# Substitutions in a minibinder against CheY

The target was the chemotaxis protein CheY from Hyphomicrobiales, and the binder was an 88-residue minibinder.

Target sequence: MKEDAHVLIVDDDKDIRDLLHEFLKRRGMRVSIAHDGEEMHDVMSRTAVDLIILDVMLPGKSGIEICQDIRRHSRVPIIMLTAIADAADKILGLEIGADDYLAKPFDPRELLARIRAVLRRLENNRAPSRPVHS

Starting binder: RRRRRRRRRLRRRLFRLLRRLIRRGGSLNFDDFKAEADIVVAADAEDDDDDDDDLAAAIADVLDEFYSLLMPYFSRAKMERRRRRRRQ

Predicted complex (target, then binder):
Amino acid sequence: MKEDAHVLIVDDDKDIRDLLHEFLKRRGMRVSIAHDGEEMHDVMSRTAVDLIILDVMLPGKSGIEICQDIRRHSRVPIIMLTAIADAADKILGLEIGADDYLAKPFDPRELLARIRAVLRRLENNRAPSRPVHS
Amino acid sequence: RRRRRRRRRLRRRLFRLLRRLIRRGGSLNFDDFKAEADIVVAADAEDDDDDDDDLAAAIADVLDEFYSLLMPYFSRAKMERRRRRRRQ
């Protein structure tokens, strides 16, 4: 409503990053990209990020480890991108504080819907509109 | 009417482009698709109509269809590269 949501995509695959960048940008989002956890940290230090899309399968520090690191000091929403055959990564991701997951291969339109659902949940938590009682 | 016909033509051109890129062998990448798609889009948008907003929306709809087709392809290709690396 006020500002375009700022989404950060963390994935080491250039084709995936660039495709999602173009797709989400055309849907009215501000988009940043990072190819690993270090670049992600640089982006987050320079600007506010409303949601992170985080691939589990990264070289070096995995997406699970990165999610754990973020949760030590931030509640920023995280959607994990996981391998479809690895249910343990899905469960672990949610247990360590991810807000949603999406199995590969995926349709970017489904990702958009999940982004919107997560952001809507945060809006609802800001200011409950109903009094409980008198 | 005219917007619907333009969209059909653009979709057909982009499908032909995609099939051509896949048939060349090697890996399909987003940069090659985007560069060729931009040329196709520019050629299709040579009309100097005042319908720039309608044209932009039609182009975006068609490109979204192709991005939805390409994303699973890139995801599978990434997973296969990672499997191959781990087996080595």

The site included a CheY helix carrying hydrophobic Ile16, Leu19 and Phe23, with Asp15 near one end and Arg26 and Arg27 at the other. Beside it lay the target's Lys104–Asp107 loop and an acidic cluster of Asp11, Asp12, Asp13 and Asp55. The binder met this surface with its second and third helices.

All structures and effects on binding here are plausible estimates from a structure prediction model, and none was measured. Each round made substitutions in the current lead, initially the starting binder, and was compared with it.

## Round 1: p.Phe74Leu

The substitution p.Phe74Leu was predicted to impair binding. The binder's Phe74, in the third helix, had rested against CheY Asp15 and Leu19, and the variant could not be placed with confidence. Leucine is also hydrophobic, but may cover this surface less well than a broad ring. The starting binder remained the lead.

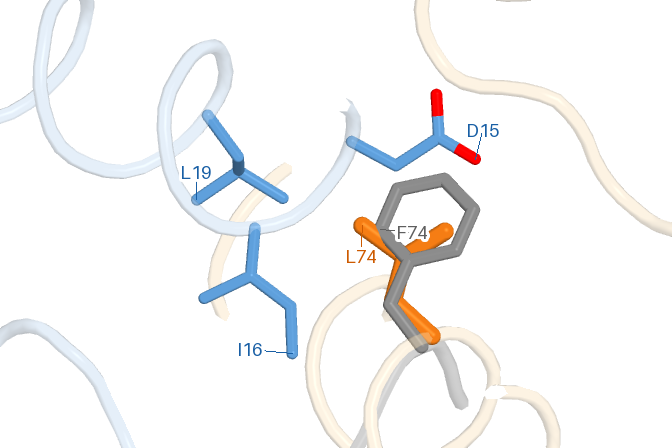
Close-up of p.Phe74Leu, with the old side chain in gray, the new in orange, and target Asp15, Ile16 and Leu19 in blue. Dashes in these pictures mark polar contacts in a single prediction; the description keeps to bonds found in a majority of the models.

## Round 2: p.Asn29Tyr

With p.Asn29Tyr, predicted affinity decreased, and the change was dropped. Asn29, in a binder loop, had only grazed target Asp15. No reliable complex emerged with tyrosine, whose bulk may suit this loop poorly.

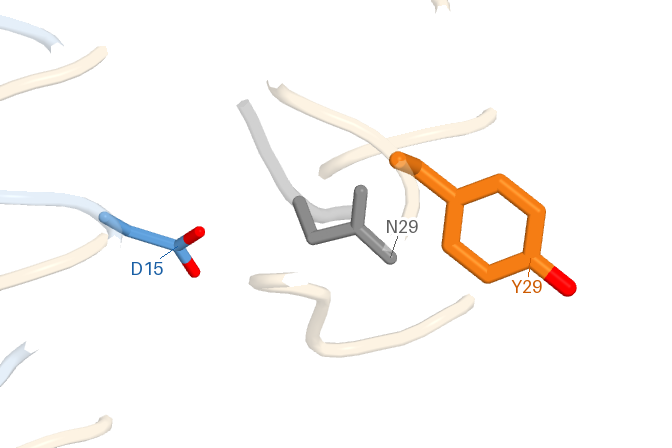
The p.Asn29Tyr substitution beside target Asp15.

## Round 3: p.Phe30Arg, p.Tyr67Asp, p.Met71Leu, p.Met79Ala

Together, p.Phe30Arg, p.Tyr67Asp, p.Met71Leu and p.Met79Ala made the design less likely to bind, by the model. The binder's Phe30, in the second helix, and Tyr67 and Met71, in the third, had surrounded CheY Leu19, while its Met79 had no lasting contact. Replacing rings with charges plausibly spoiled that packing, but the rejected variant's pose was uncertain and no single change could be blamed.

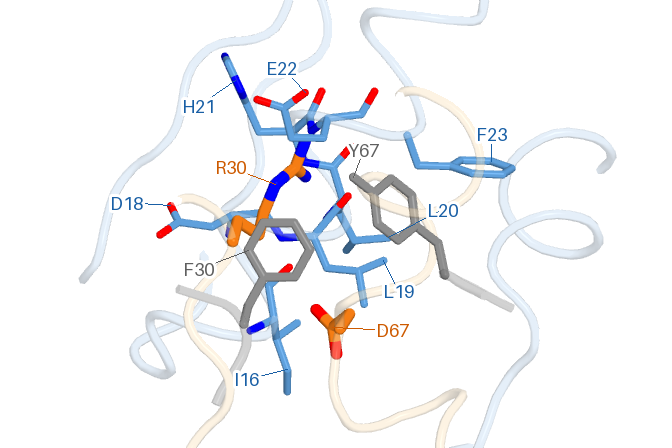
Overlay of p.Phe30Arg and p.Tyr67Asp on the lead's pose, near target Asp18, Leu19, Glu22 and Phe23.

## Round 4: p.Tyr67Phe

The model predicted that p.Tyr67Phe would impair binding. The binder's Tyr67 had lain against CheY Leu19, Glu22, Phe23 and Arg26. Removing just its hydroxyl left no dependable pose. That group may suit the charged neighbours, although no hydrogen bond was seen to explain the result. Tyrosine stayed.

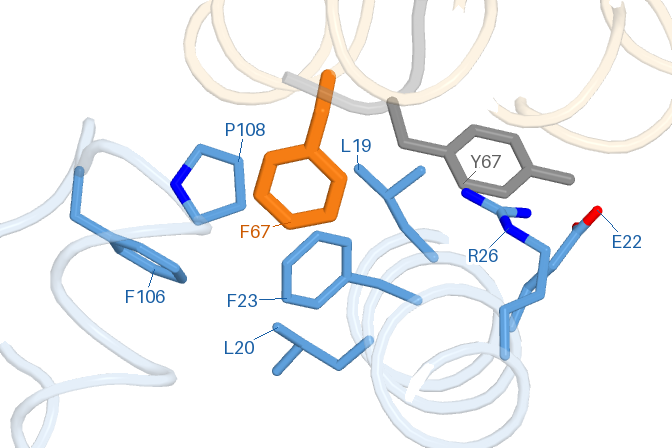
The p.Tyr67Phe substitution among target Leu19, Glu22, Phe23 and Arg26.

## Round 5: p.Tyr67Val, p.Leu70Gln, p.Lys78Ala, p.Met79Tyr

Predicted affinity fell with p.Tyr67Val, p.Leu70Gln, p.Lys78Ala and p.Met79Tyr, and the set was discarded. The binder lost its ring at 67, a leucine that brushed CheY Leu19, and a lysine that formed salt bridges with CheY Asp11, Asp12 and Asp55. The variant had no clear placement. Given round 4, losing Tyr67 was a plausible contributor.

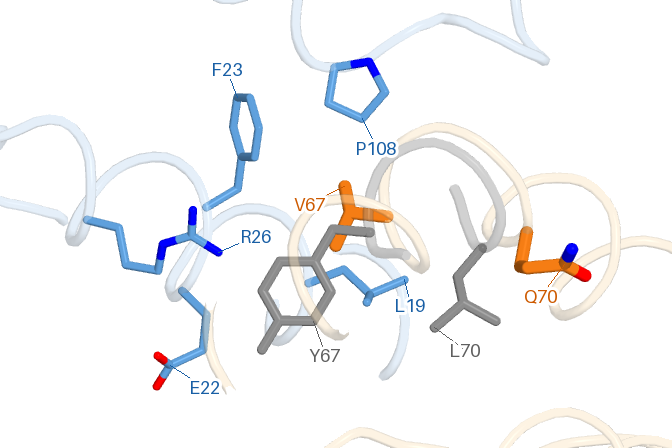
Close-up of p.Tyr67Val and p.Leu70Gln with target Leu19, Glu22, Phe23 and Arg26.

## Round 6: p.Leu28Phe

The p.Leu28Phe variant was less likely to bind, by the model, and was not kept. The binder's loop residue Leu28 had made only marginal contact with target Asp15, which does little to explain why the complex became uncertain.

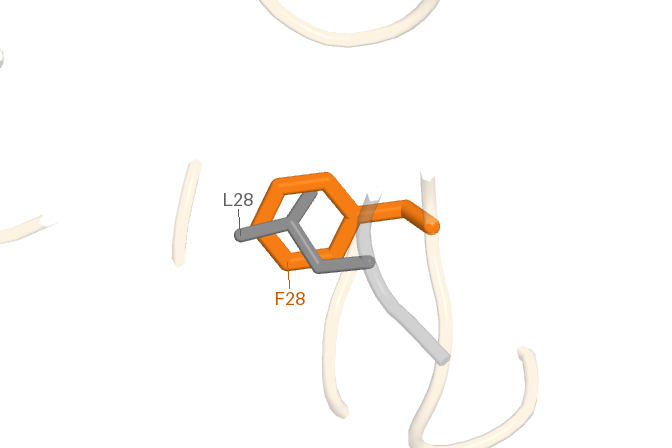
Close-up of p.Leu28Phe, with no target residue near enough to be drawn.

## Round 7: p.Phe30Ala, p.Leu63Tyr, p.Asp64Glu, p.Arg82Asn

Combining p.Phe30Ala, p.Leu63Tyr, p.Asp64Glu and p.Arg82Asn was predicted to impair binding. In the binder, Phe30 had covered CheY Asp15, Asp18, Leu19 and Glu22, and Asp64 had paired with CheY Arg26 and Arg27. Its Leu63 had skimmed target Arg26, and its Arg82 had leaned on target Met57. Losing the ring or lengthening the acid could have mattered, but no trustworthy pose showed which. The lead was unchanged.

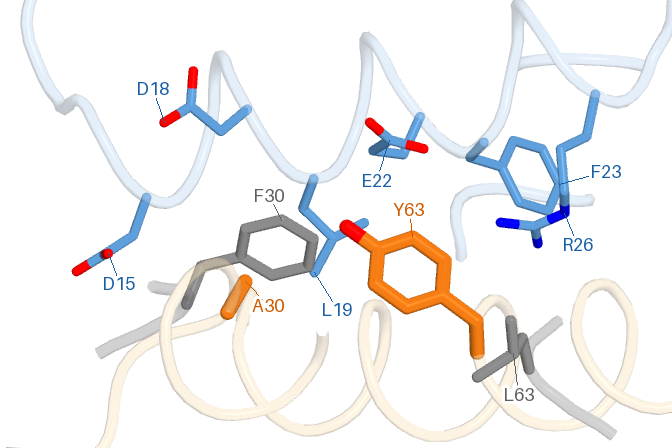
Overlay of p.Phe30Ala and p.Leu63Tyr on the lead's pose, with target Asp15, Leu19, Glu22 and Arg26.

## Round 8: p.Leu28Met, p.Lys34Gln, p.Leu63Lys, p.Leu70Phe

With p.Leu28Met, p.Lys34Gln, p.Leu63Lys and p.Leu70Phe, predicted affinity decreased. The binder's leucines had been peripheral, while its Lys34 had rested on CheY Glu22. Removing a positive charge there and adding one near CheY Arg26 may both have been unfavourable. The variant had no convincing placement and was set aside.

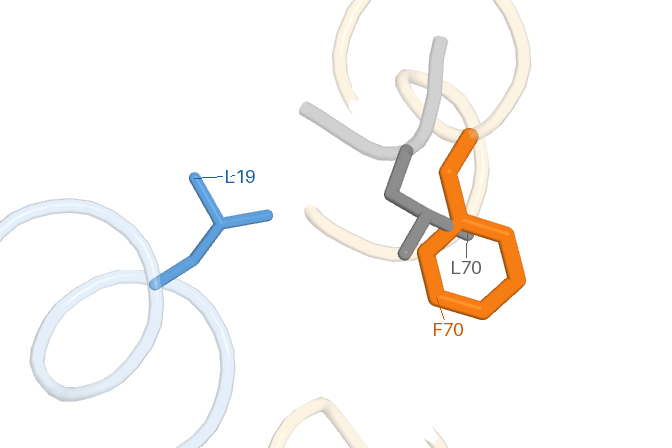
Overlay of p.Leu70Phe on the lead's pose, beside target Leu19.

## Round 9: p.Ala60Asp

The substitution p.Ala60Asp was predicted to improve binding. Ala60, in the binder's third helix, had hardly reached CheY Arg26, whereas aspartate formed a salt bridge with it. The binder's Lys34 also gained a salt bridge to target Glu22. Better charge pairing probably explained the gain, and this variant became the current lead.

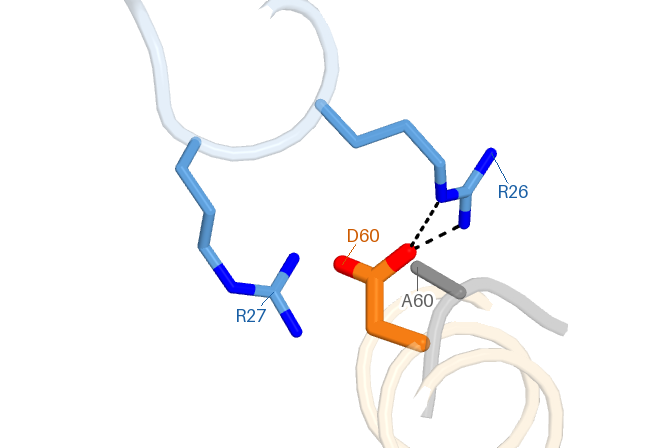
The p.Ala60Asp substitution with target Arg26 and Arg27.

## Round 10: p.Phe74Pro

Predicted affinity dropped sharply with p.Phe74Pro. The binder lost the ring that had met CheY Asp15 and Leu19, and no credible pose remained. Proline also lacks the backbone NH that a helix needs, so it may have distorted the third helix. Phe74 was retained.

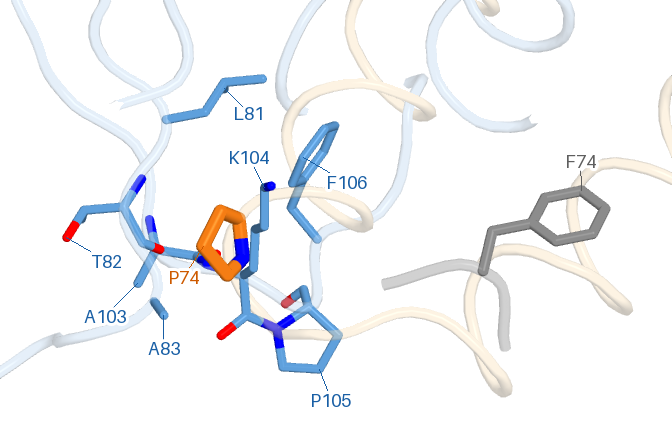
Overlay of p.Phe74Pro on the lead's pose, with target Leu81, Lys104, Pro105 and Phe106.

## Round 11: p.Lys34Arg, p.Asp60Tyr, p.Asp64Ala, p.Arg82Lys

The design carrying p.Lys34Arg, p.Asp60Tyr, p.Asp64Ala and p.Arg82Lys was far less likely to bind, by the model. In the lead, binder Asp60 had paired with CheY Arg26, and binder Asp64 with CheY Arg27. Removing both acids seems a likelier cause than the swaps that conserved charge, though none was tested alone and the pose was unresolved. Nothing was carried forward.

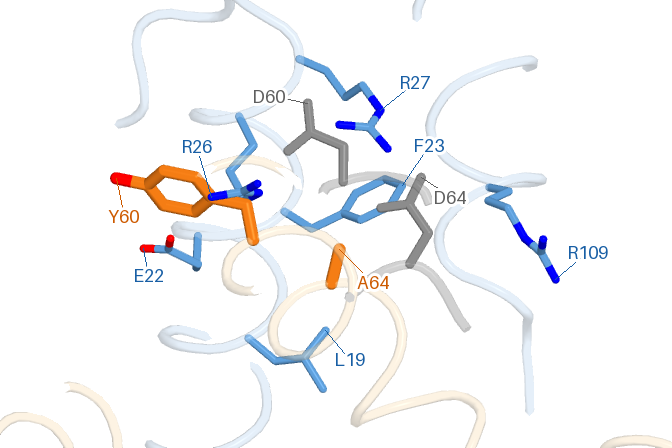
Overlay of p.Asp64Ala and p.Asp60Tyr on the lead's pose, with target Phe23, Arg26, Arg27 and Arg109.

## Round 12: p.Lys78Ala

On its own, p.Lys78Ala left predicted affinity about the same. The binder's Lys78 had formed salt bridges with CheY Asp11, Asp12 and Asp55 and a hydrogen bond to the backbone of CheY Met57, while lying near the like charge of CheY Lys104. Alanine touched only target Asp13, and binder Asp64 lost contact with target Phe23. However, the binder's Arg82, a helical turn along, took over the salt bridges, which probably compensated. The current lead kept its lysine.

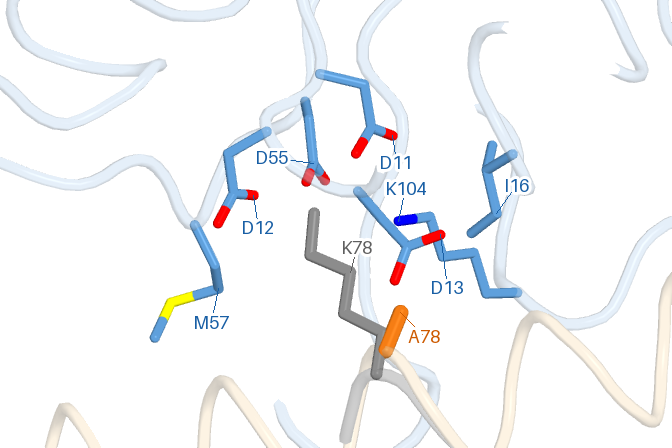
The p.Lys78Ala substitution with target Asp11, Asp12, Asp13, Asp55 and Lys104.

## Round 13: p.Asp31Ala, p.Asp64Leu, p.Phe74Tyr, p.Lys78Ser

The set p.Asp31Ala, p.Asp64Leu, p.Phe74Tyr and p.Lys78Ser was predicted to impair binding severely and was rejected. It removed the binder's charged partners for CheY Lys14, Arg27 and the acidic cluster, and added a hydroxyl to the ring beside CheY Leu19. The placement became unreliable. Round 12 suggested that losing the lysine was not the whole explanation.

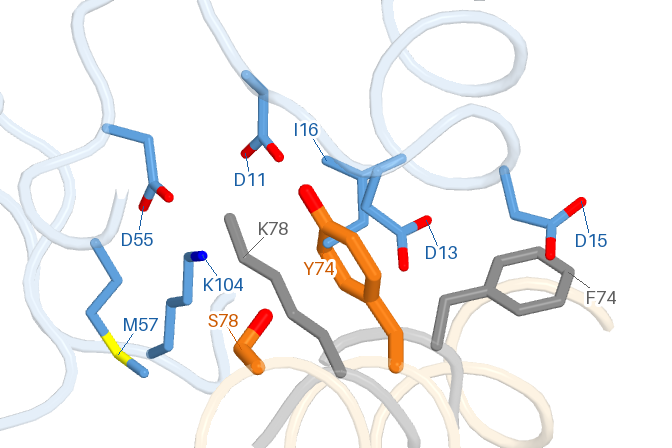
Overlay of p.Lys78Ser and p.Phe74Tyr on the lead's pose, with target Asp11, Asp15, Ile16 and Asp55.

## Round 14: p.Phe30Val

A large decrease in predicted affinity followed p.Phe30Val. The binder's Phe30 had spanned CheY Asp15, Asp18, Leu19 and Glu22, with a backbone hydrogen bond to that Asp15. With valine, the model found no convincing complex. A short, branched side chain probably cannot cover the same stretch, and it is also less comfortable in a helix. Phenylalanine stayed.

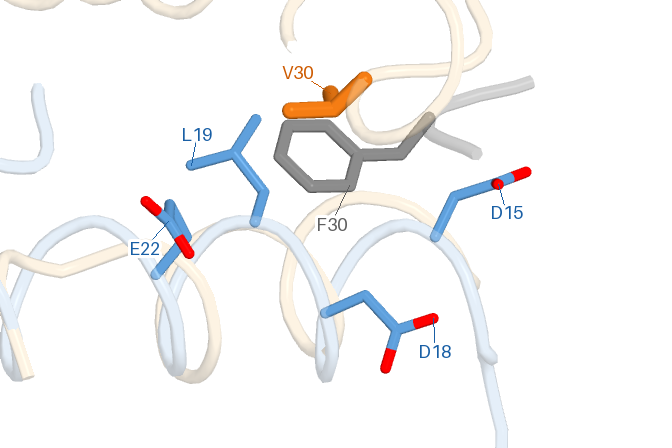
Overlay of p.Phe30Val on the lead's pose, with target Asp15, Asp18, Leu19 and Glu22.

## Round 15: p.Phe30His, p.Leu63Gln, p.Ser68Asn, p.Phe74Leu

With p.Phe30His, p.Leu63Gln, p.Ser68Asn and p.Phe74Leu, the design was much less likely to bind, by the model. Both binder phenylalanines at CheY Leu19 were replaced, along with a leucine now resting on CheY Arg26 and a serine hydrogen-bonded to CheY Asp107 and Arg109. The pose was uncertain, but rounds 1 and 14 made the phenylalanines reasonable suspects. The current lead stood.

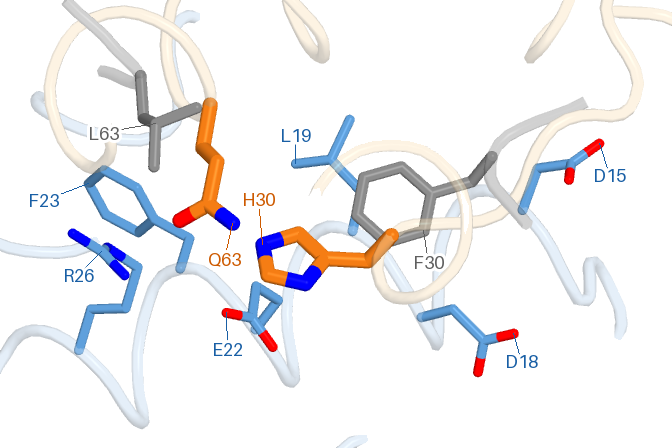
Overlay of p.Phe30His and p.Leu63Gln on the lead's pose, with target Asp15, Leu19, Glu22 and Arg26.

## Round 16: p.Asn29Thr

Predicted affinity increased with p.Asn29Thr, which became part of the current lead. Like asparagine, threonine only grazed target Asp15, so the contacts did not explain the gain. Set beside round 2, the result suggests that a compact polar residue suits this binder loop better than a large ring.

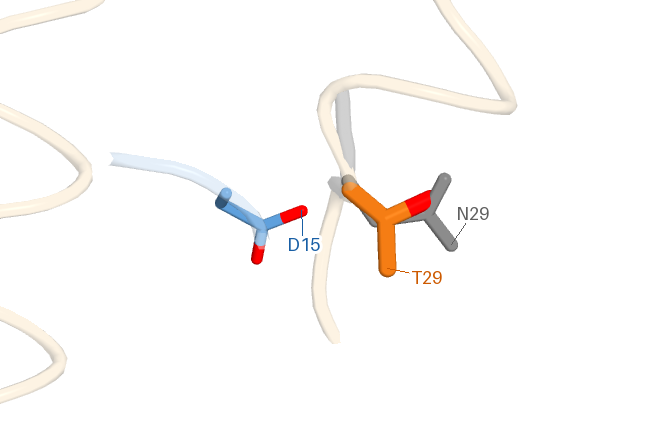
The p.Asn29Thr substitution beside target Asp15.

## Round 17: p.Asp61Gly, p.Ser68Ala, p.Ser75Tyr, p.Arg85Leu

Together, p.Asp61Gly, p.Ser68Ala, p.Ser75Tyr and p.Arg85Leu were predicted to improve binding, and all were kept. The binder's Ser75 had met CheY Lys104 and Pro105, and tyrosine also reached CheY Ile16 and Phe106, while binder Met71 lost contact with that Ile16. Binder Ala68 gave up serine's hydrogen bonds to target Asp107 and Arg109, and binder positions 61 and 85 had no persistent contact before or after. Broader hydrophobic packing by the ring may have helped, but its contribution was not isolated.

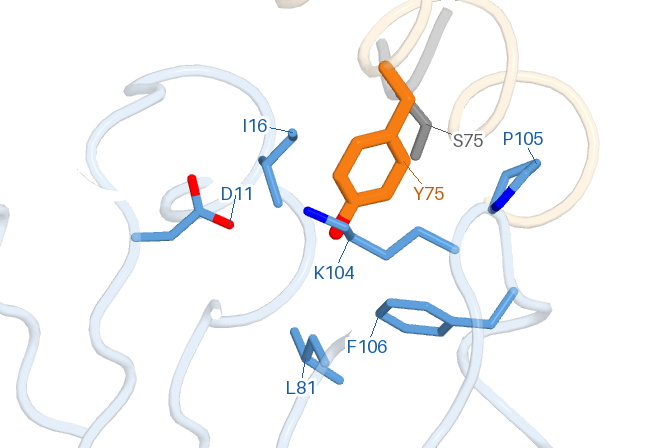
The p.Ser75Tyr substitution with target Ile16, Lys104, Pro105 and Phe106.

## The resulting design

The best design came from round 17 and carried p.Asn29Thr, p.Ala60Asp, p.Asp61Gly, p.Ser68Ala, p.Ser75Tyr and p.Arg85Leu. By the model, it was far more likely to bind than the starting binder, and its interface was predicted with confidence.

Final binder: RRRRRRRRRLRRRLFRLLRRLIRRGGSLTFDDFKAEADIVVAADAEDDDDDDDDLAAAIDGVLDEFYALLMPYFYRAKMERRRRLRRQ

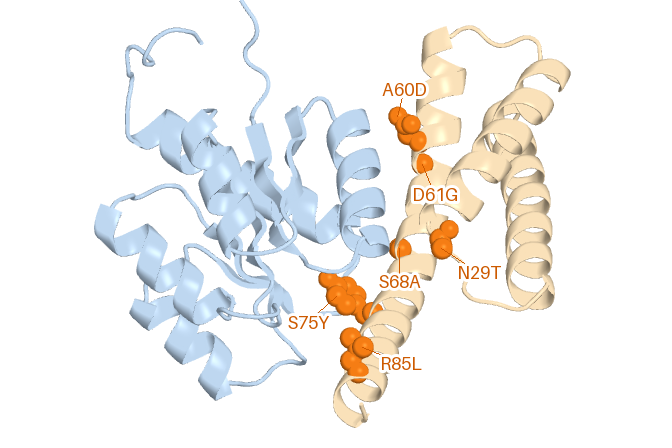
The whole final complex, with the target in pale blue, the binder in pale orange, and side chains that differ from the start as orange spheres.

## What this CheY site wants from a binder

The predictions favoured aromatic residues around CheY Leu19: binder Phe30, Tyr67 and Phe74, each of which fared worse when replaced alone. Binder Met71 and Tyr75 extended this packing to the target's Pro105 and Phe106, although neither was tested in isolation.

Around that centre, the predictions favoured complementary charges. Binder Asp60 and Asp64 faced CheY Arg26 and Arg27, with direct support for Asp60. Binder Lys34 paired with target Glu22, and binder Asp31 with target Lys14. The acidic cluster appeared to want a positive side chain, which either Lys78 or Arg82 of the binder could supply. Threonine was preferred at binder position 29, and the hydrogen bonds of binder Ser68 were dispensable in the final combination.

The predictions argued against shrinking the central rings, removing the hydroxyl of binder Tyr67, placing proline at binder position 74, or putting aromatics at binder loop positions 28 and 29. Less directly, they also argued against stripping away the acids that face the target's arginines.